# Antibody variants against a GPW/gp25 family protein

The target is a GPW/gp25 family protein from Kordiimonadales.

Target sequence: MVTLEEDIVQSLIILLGTTPGERPMRPDYGCDLHRYLFEELDDSLCRYLRNLIQIAINRYEPRIDLNSVEYRADTAIGLIEFDIVYSVRTTSKVGNIVYPLYLEGGQPA

Starting Fv, the first template (each chain numbered sequentially): VH: QVQLVESGGNVVQPGRSLRLSCTASGFTLSFYAMHWVRQAPDKGLEWVAIILPIQNRTFYADSVKGRFTISRDNSKDTLYLQMNSLRAEDTAVYYCAKNLTYLSSSGDMNVWGQGTTVTVSS VL: DIQMTQSPSTLSASVGDRVTITCRASQSTPSSLAWYQQKPGKAPKLLIYKASKLQSGVPSRFSGSGSGTEFTLTISGLQPDDFATYYCQQRGSTVTFGQGTKVEIK

Predicted complex (target, then binder):
């Protein structure tokens, strides 16, 4: 059904979309991005969320070596895109996803 | 092996509706942002809509906003464009296209379908 | 909204020529610029993304450059297969294509 590459992408989507505590068997699993959905989009928030992503991936996706997490903010639509580049340990192939996070603030609240 | 195939294009009167389909094969549709792009006869390319993965957020060109709806069914690897209140200026070949990078909304469209023709005339 | 203006609209050239197509955006965005080739009756084909990165399978005679609001596509040593229409494209809040540049046989 899915390749190793696609299985890793799916794992990253689940990891980054899961709030810690949502999984009874793995309460530390996840990345607490949704806690900040109503915050104002600024560079300080983007850097903090990038760090959360780095920590979560390093902790819970052992099939890859994380090379970089860069971010790009689009304040007009409340979007932060995280450009995540990694190497797959078993194949040495470089993988890349661009994880989107939409802030749900009452903007222009 | 990566392929997109559009269908559902037809000749219709103004004010009517059409639904276009785009079937994906050789890749997992749900991992990619997907676009509709149209081209009127002897004219340039015009972007129509995008649907993003994960949260399924959608964005539209001003010319179609409120009339067209992009959607997808990931279980069937099929993208849709519901076109309501069609106008003569909607006459075009409609392409679906896949964004290059997993999850990205950059607009870099590396795989395109062959197109399906919509003609709106009285 | 971003407007994309290409120049020239039509370009006559001979095989072996070096041709340059310019794309100007009405404002700078953080998103990267893409170039597409389209032949009559065919879907567009991605040539360049992120302003200068060559898409897989595209000949090395194609190159892209530029940043900010001004970008160029260059074909070094034009081949018969290169006579086509070329579009630039960028994403702001929506996606915008340039109006196209037709490259014709001189």
């Amino acid at each position: 059904m899915v390749t190793l590459e696609e299985d890793i992408v799916q794992s990253l989507i689940i990891l980054l979309g899961t709030t810690p505590g949502e999984r009874p068997m793995r309460p530390d699993y996840g990345c607490d991005l949704h806690r900040y959905l109503f915050e104002e989009l600024d560079d300080s928030l983007c850097r903090y969320l990038r760090n959360l992503i780095q920590i979560a991936i390093n902790r819970y996706e052992p099939r890859i070596d994380l090379n970089s997490v860069e971010y790009r903010a689009d304040t007009a639509i409340g979007l932060i895109e995280f450009d995540i580049v990694y190497s797959v340990r078993t194949t040495s192939k470089v993988g890349n996803i661009v994880y989107p996070l939409y802030l749900e603030g009452g903007q222009p609240a | 092996q990566v392929q997109l195939v559009e269908s559902g294009g037809n000749v219709v009167q103004p004010g009517r509706s059409l639904r276009l389909s785009c079937t994906a094969s050789g890749f997992t549709l749900s991992f990619y942002a997907m676009h509709w792009v149209r081209q009127a006869p002897d004219k340039g390319l015009e972007w129509v809509a995008i649907i993003l993965p994960i949260q399924n957020r959608t964005f539209y060109a001003d010319s179609v906003k409120g009339r067209f709806t992009i959607s997808r069914d990931n279980s069937k690897d099929t993208l849709y464009l519901q076109m309501n209140s069609l106008r003569a200026e909607d006459t075009a070949v409609y392409y679906c296209a896949k964004n290059l990078t997993y999850l990205s909304s950059s607009g870099d469209m590396n795989v395109w379908g062959q197109g399906t023709t919509v003609t709106v005339s009285s | 909204d971003i407007q994309m203006t290409q120049s020239p609209s039509t370009l006559s050239a001979s095989v072996g020529d070096r041709v340059t197509i310019t794309c100007r955006a009405s404002q700078s965005t953080p998103s990267s610029l893409a170039w597409y080739q389209q032949k009559p009756g065919k879907a567009p084909k991605l040539l360049i993304y992120k302003a200068s990165k060559l898409q897989s399978g595209v000949p090395s005679r194609f190159s892209g450059s530029g940043s900010g609001t001004e970008f160029t596509l260059t074909i070094s040593g034009l081949q018969p297969d290169d006579f086509a229409t070329y579009y630039c494209q960028q994403r702001g809040s929506t996606v915008t294509f340039g109006q196209g540049t037709k490259v014709e046989i001189k």

Every structure here is computed, and every effect reflects a prediction about the interface rather than a measurement.

## Variant 1: heavy F31→Y

Heavy F31, in CDR-H1, lies against target helix residues E6, V9, Q10 and I13. With tyrosine here, the antibody is predicted to bind far worse, and the template stays. No reliable complex emerges, so one can only infer that the added hydroxyl is hard to accommodate against the helix.

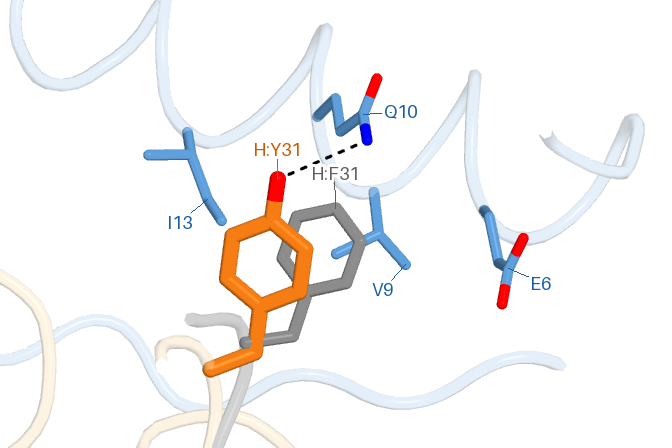
Heavy F31→Y beside target E6, V9, Q10 and I13, with the old side chain gray, the new one orange and the target's residues blue. These views use one predicted model apiece and draw its polar contacts as dashes; the discussion ignores those that don't recur across predictions.

## Variant 2: heavy L52→M / Q55→E

Both CDR-H2 residues rest on target Y102. The calculation favors the pair, which becomes the template. Heavy M52 only grazes target P100 and Y102, and heavy E55 just brushes target Y102. These lighter contacts do not explain the gain, and neither mutation can be credited alone.

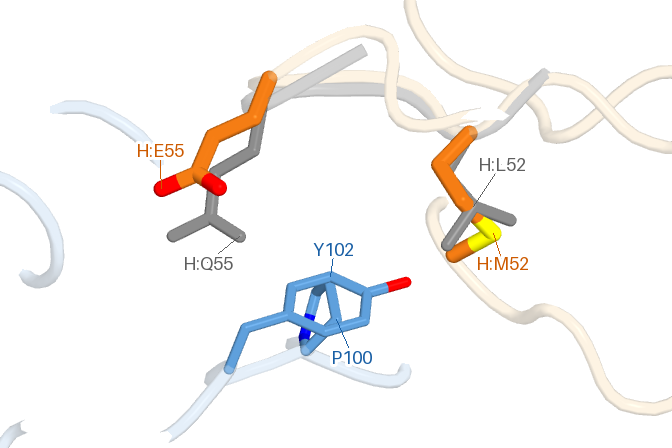
Heavy L52→M / Q55→E with target P100 and Y102.

## Variant 3: heavy S104→R / light R91→Y

Heavy S104, in CDR-H3, touches target strand residue V98, while light R91, in CDR-L3, forms a salt bridge with target D74. Together the mutations are predicted to destabilize the complex severely, and both are dropped. The binding mode is unresolved; crowding at the strand and loss of the charge pair are both plausible causes.

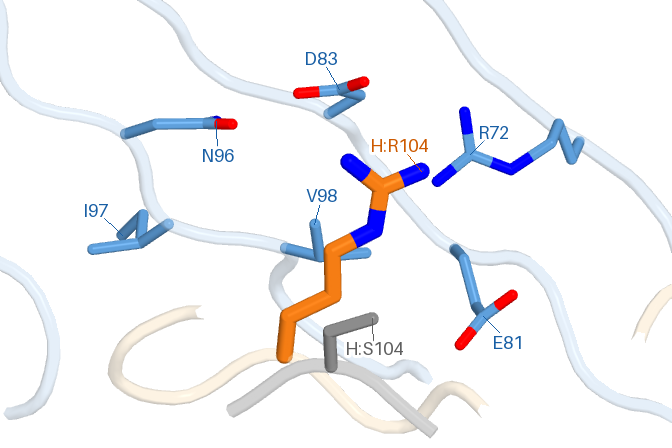
Heavy S104→R, laid onto the template's pose, near target R72, E81, D83 and V98.

## Variant 4: heavy T101→W / S105→K

In CDR-H3, heavy T101 contacts target N96 and heavy S105 hydrogen-bonds to target E81. The modelled interface deteriorates sharply, leaving the template unchanged. No dependable placement is found. Lysine could in principle pair with E81, but either enlarged side chain may be too big for this loop.

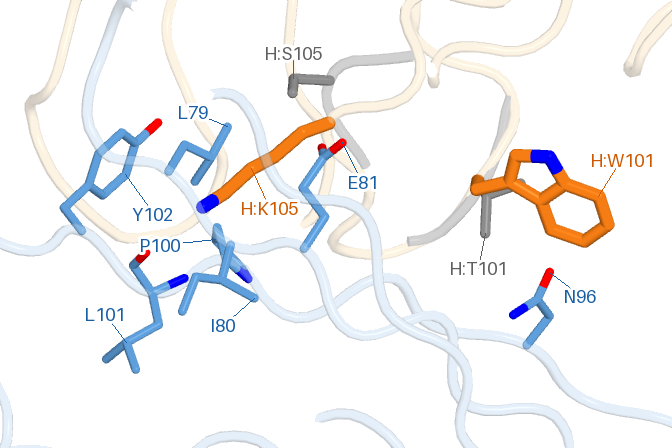
Heavy T101→W / S105→K, overlaid on the template's pose, near target L79, E81, N96 and P100.

## Variant 5: heavy R57→N / light K50→E

Heavy R57, in CDR-H2, lies on target Y102 and pairs with target E104. Light K50, in CDR-L2, pairs with target D83. This variant is strongly disfavored by the calculation and is set aside.

Heavy N57 keeps only a faint touch on target Y102, and light E50 puts a negative charge beside D83. Heavy F31 also loses target Q10, and heavy Y102 loses target E5. Giving up salt bridges while adding repulsion probably accounts for the decline.

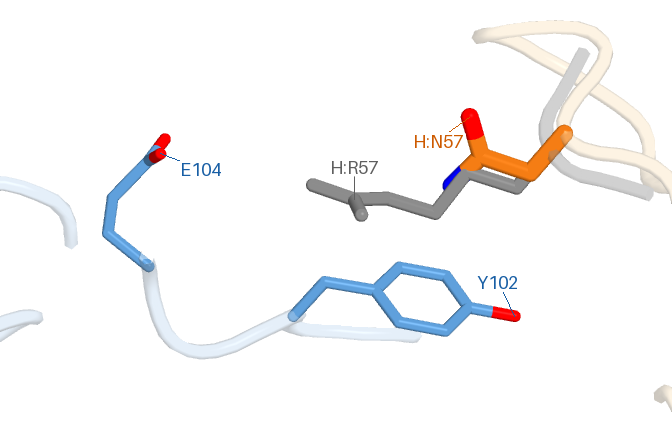
Heavy R57→N with target Y102 and E104.

## Variant 6: heavy I54→T / Y102→H

Heavy I54, in CDR-H2, covers target Y99 and P100. Heavy Y102, in CDR-H3, contacts target E5, V9 and I97, and its backbone hydrogen-bonds to that of target V98. Predicted binding is much worse, so the template stands. The complex is too uncertain to inspect, but both replacements are smaller and more polar, which may weaken hydrophobic packing.

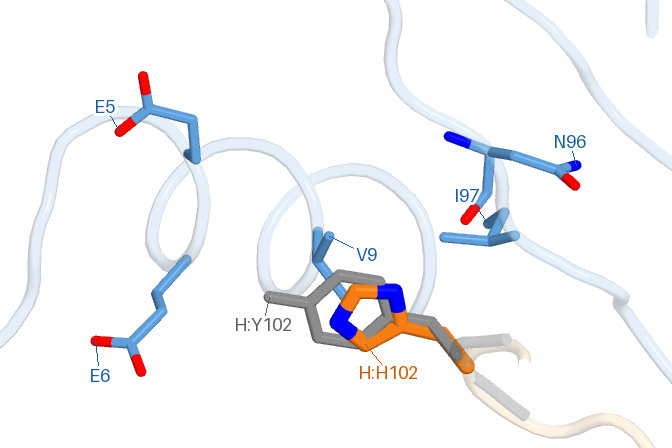
Heavy Y102→H near target E5, E6, V9, N96 and I97.

## Variant 7: heavy F59→I / S104→V

Heavy F59, in CDR-H2, touches target I77 and Y102, and heavy S104 sits against target V98. The calculation strongly disfavors the combination, and it is discarded. Without a trustworthy structure, the cause could be either the missing aromatic ring or a branched side chain crowding the strand.

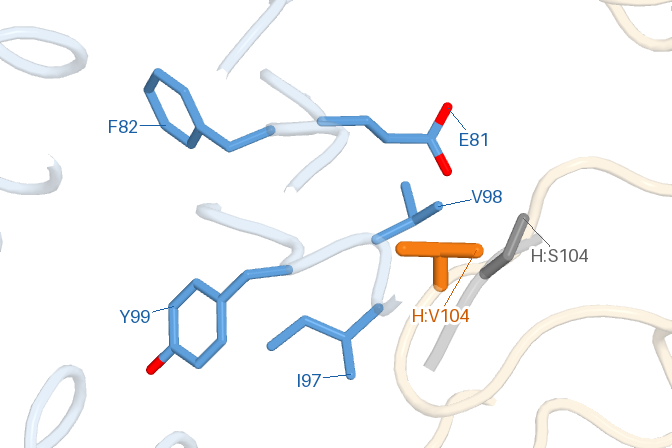
Heavy S104→V, placed on the template's pose, near target E81, I97, V98 and Y99.

## Variant 8: heavy F31→L

Heavy F31 spans target E6, V9, Q10 and I13. Leucine is predicted to stabilize the complex and enters the template. It keeps E6, V9 and Q10 but gives up I13, while nearby heavy T28 gains a backbone hydrogen bond to target E6. A smaller nonpolar side chain may let CDR-H1 settle against the helix, consistent with the poor result for the larger tyrosine.

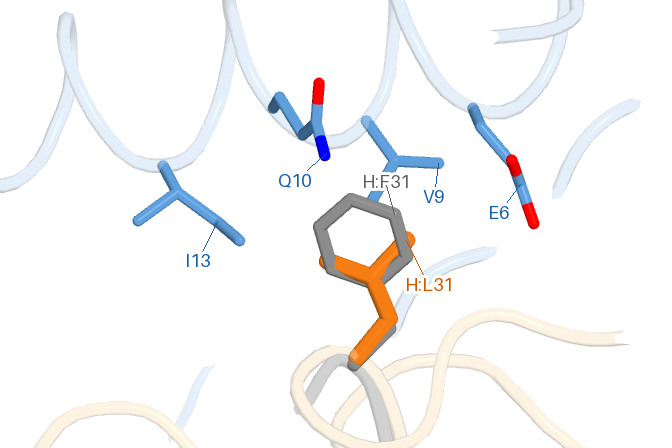
Heavy F31→L with target E6, V9, Q10 and I13.

## Variant 9: heavy S105→Y / light R91→S

Heavy S105 hydrogen-bonds to target E81, and light R91 now forms salt bridges with both target D74 and E81. The modelled interface deteriorates greatly, and neither mutation is kept. Heavy Y105 reaches target I77 and L79 and makes a backbone hydrogen bond to E81, but light S91 has no lasting contact. The added packing apparently cannot make up for leaving the acidic patch without its arginine.

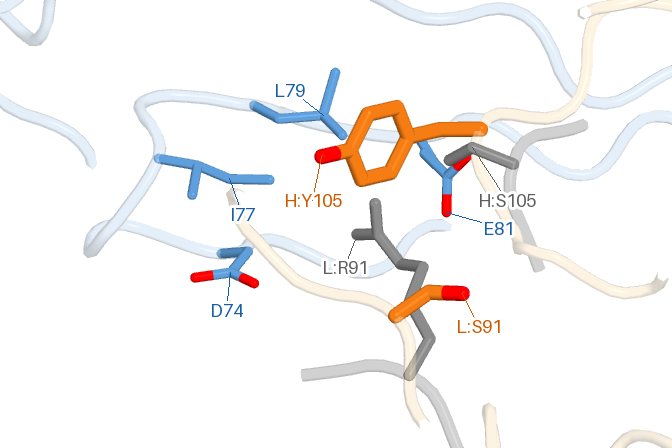
Heavy S105→Y / light R91→S with target D74, I77, L79 and E81.

## Variant 10: heavy E55→M

Heavy E55 makes only glancing contact with target Y102. Methionine is predicted to bind worse, so glutamate remains. Heavy M55 finds no consistent partner, and heavy F59 shifts from target I77 to target Y102. A polar residue may suit this peripheral position better, though the contacts explain little.

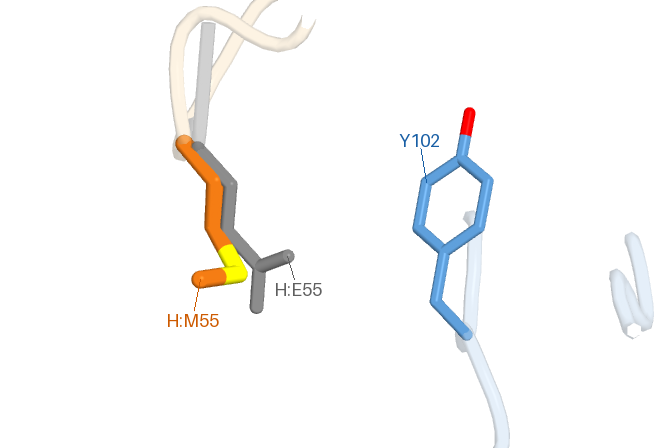
Heavy E55→M beside target Y102.

## Variant 11: heavy Y102→A

Heavy Y102 lies against target E5, V9 and I97, with a backbone hydrogen bond to target V98. Alanine is predicted to destabilize the complex severely and is not adopted. No well-defined complex forms. Since alanine could still make the backbone bond, the tyrosine side chain, bridging helix and strand, seems to be what holds the loop in place.

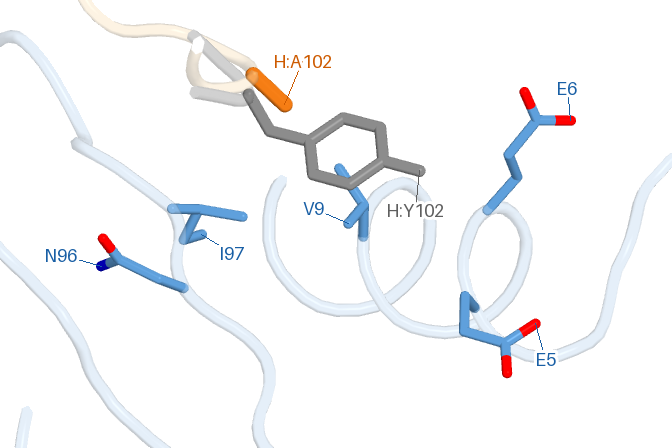
Heavy Y102→A near target E5, E6, V9, N96 and I97.

## Variant 12: heavy Y102→W / light R91→L

Heavy Y102 sits between target V9 and I97, and light R91 pairs with target D74 and E81. This variant is predicted to bind far worse, and the template holds. Its placement is unreliable. Tryptophan may overfill the tyrosine's site, but leucine also removes the salt bridges, so the effects cannot be separated.

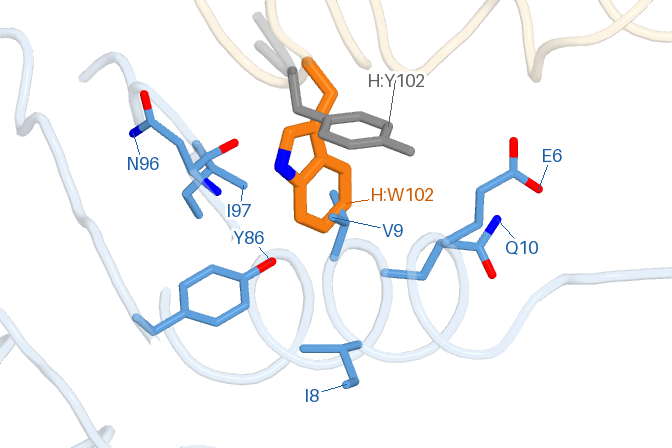
Heavy Y102→W, laid onto the template's pose, near target E6, V9, N96 and I97.

## Variant 13: heavy L31→Y / S104→G

Heavy L31 contacts target E6, V9 and Q10, and heavy S104 contacts target V98. The pair is heavily disfavored by the calculation and goes no further.

Heavy Y31 only skims target Q10 and I13, and heavy G104 is in marginal contact with target E81 and V98. Heavy S105 gains a backbone hydrogen bond to E81, but heavy T28 loses its own to target E6, and heavy I54 leaves target I13 and Y99. Given variant 1, the tyrosine probably contributes by displacing the loops from the helix.

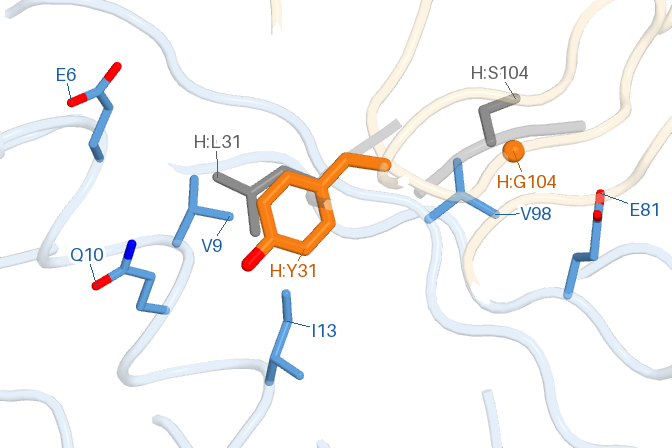
Heavy L31→Y / S104→G with target E6, V9, Q10, I13, E81 and V98.

## Variant 14: heavy L31→P / S104→A

Heavy L31 rests on the target helix at E6, V9 and Q10, and heavy S104 on the strand at V98. The modelled interface deteriorates drastically, and the template is retained. No credible arrangement appears. Proline may distort CDR-H1, although the lost serine hydroxyl could also matter.

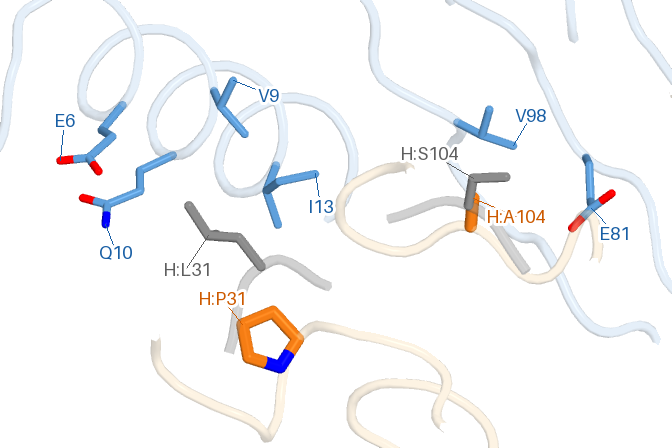
Heavy L31→P / S104→A near target E6, V9, Q10, I13, E81 and V98.

## Variant 15: heavy Y102→E

Heavy Y102 covers target V9 and I97 and reaches target E5. The calculation strongly disfavors glutamate, so tyrosine stays. The complex is again poorly defined. A carboxylate would plausibly suit neither the hydrophobic surface nor the acidic neighbor, and the alanine result suggests that losing the ring is costly in itself.

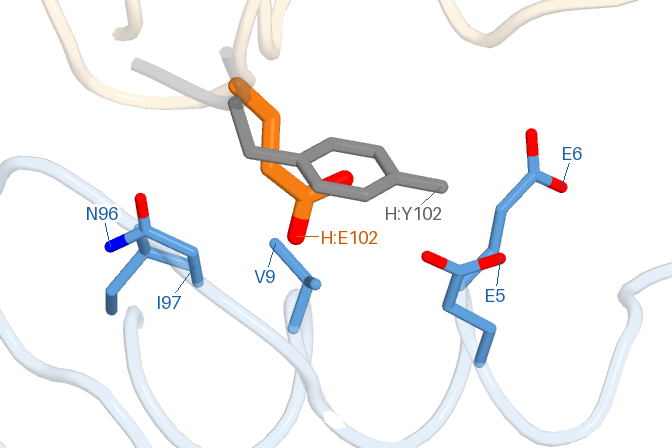
Heavy Y102→E, overlaid on the template's pose, near target E5, E6, V9, N96 and I97.

## Variant 16: heavy L103→W

Heavy L103, in CDR-H3, nestles among target I13, I97 and Y99. With tryptophan, predicted binding is far worse, and leucine is kept. The chains find no convincing fit, probably because the indole is too large for this hydrophobic pocket between helix and strand.

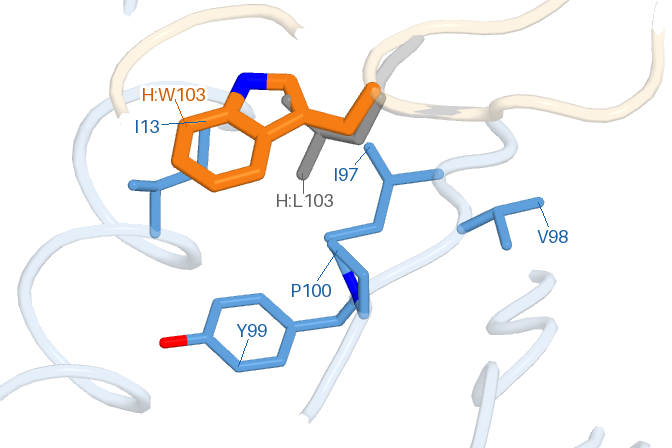
Heavy L103→W near target I13, I97, V98, Y99 and P100.

## Variant 17: light P30→G / R91→D

Light P30, in CDR-L1, lies against target R72, and light R91 bridges target D74 and E81. The mutations are predicted to destabilize the complex greatly and are left behind. No structure can be trusted here, but aspartate would be expected to repel the acidic patch, and glycine may loosen CDR-L1.

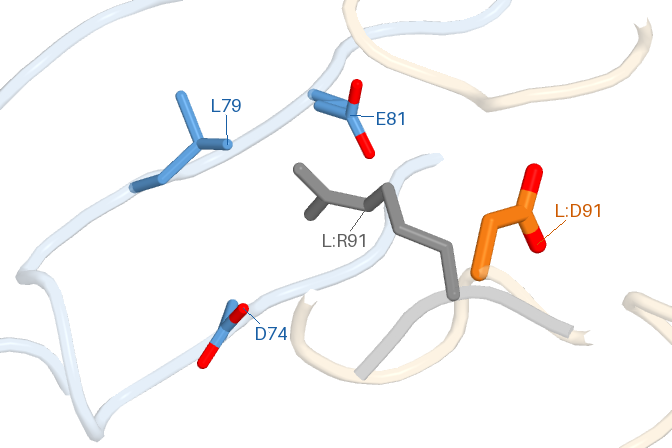
Light R91→D, placed on the template's pose, near target D74, L79 and E81.

## Variant 18: heavy M52→I / L103→V

Heavy M52 just brushes target Y102, and heavy L103 occupies the pocket of target I13, I97 and Y99. The modelled interface improves, and both mutations join the template.

Heavy I52 now rests on target Y102, as does heavy F59, while heavy V103 keeps the pocket contacts. Heavy S104 gains a backbone hydrogen bond with that of target V98, and heavy E55 hydrogen-bonds to target H34. In exchange, heavy I54 loses target I13, heavy F59 loses target I77, and heavy S105 loses its bond to target E81. Valine may let CDR-H3 lie closer to the strand while isoleucine firms up CDR-H2, but their shares are unknown.

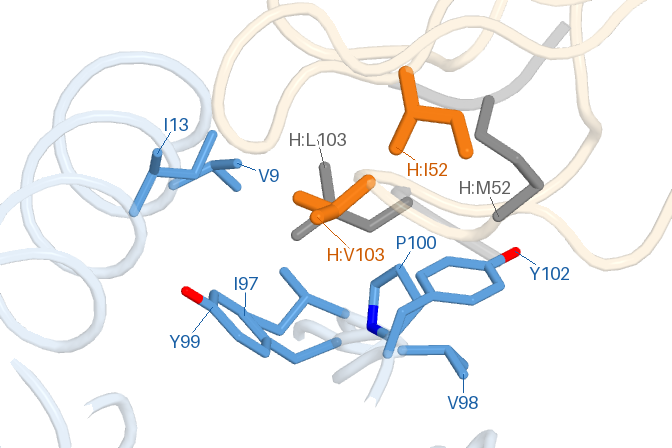
Heavy M52→I / L103→V with target I13, I97, V98, Y99, P100 and Y102.

## The resulting design

Variant 18 is the best overall, carrying heavy F31→L / L52→I / Q55→E / L103→V. It is predicted to bind far better than the starting antibody, with a confidently modelled interface.

Final sequence: VH: QVQLVESGGNVVQPGRSLRLSCTASGFTLSLYAMHWVRQAPDKGLEWVAIIIPIENRTFYADSVKGRFTISRDNSKDTLYLQMNSLRAEDTAVYYCAKNLTYVSSSGDMNVWGQGTTVTVSS VL: DIQMTQSPSTLSASVGDRVTITCRASQSTPSSLAWYQQKPGKAPKLLIYKASKLQSGVPSRFSGSGSGTEFTLTISGLQPDDFATYYCQQRGSTVTFGQGTKVEIK

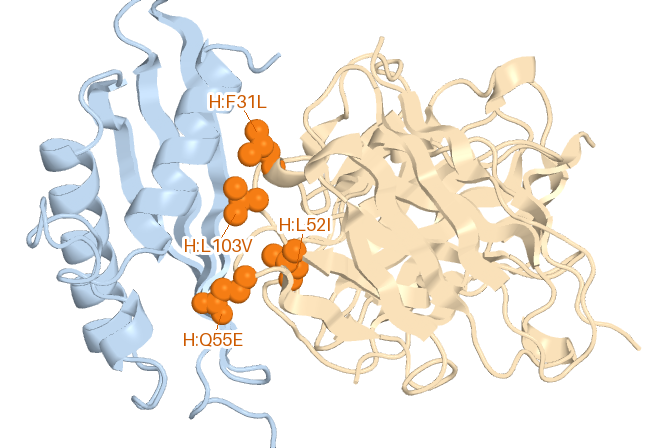
The whole final complex, with the target pale blue, the antibody pale orange and the side chains that differ from the start as orange spheres.

## What the predictions favor against this target

The core is the hydrophobic surface of target V9, I13, I97 and Y99, beside the strand edge at V98. Here the predictions favor tyrosine at heavy 102 and a compact aliphatic residue at heavy 103, with heavy 102 and 104 bonding backbone to backbone with V98. Avoid alanine or glutamate at heavy 102 and tryptophan at heavy 103. Heavy T101, S104 and S105 are best left small and polar, though they were only replaced alongside other mutations.

Against the helix at target E6, V9 and Q10, leucine is preferred at heavy 31, with heavy T28 hydrogen-bonding to E6; tyrosine is disfavored. Around target Y99, P100 and Y102, the favored design uses hydrophobic heavy I52, I54 and F59 together with heavy R57. Glutamate at heavy 55 fares better than methionine and ends up bonded to target H34.

The acidic target residues D74, E81 and D83 appear to call for positive partners, supplied by light R91 and K50, while light T29 and P30 engage target D74 and R72. Every variant that replaces either basic residue is predicted to bind far worse. Each also carries a second mutation, but the pattern argues for keeping those charges and placing no acidic side chain opposite this patch.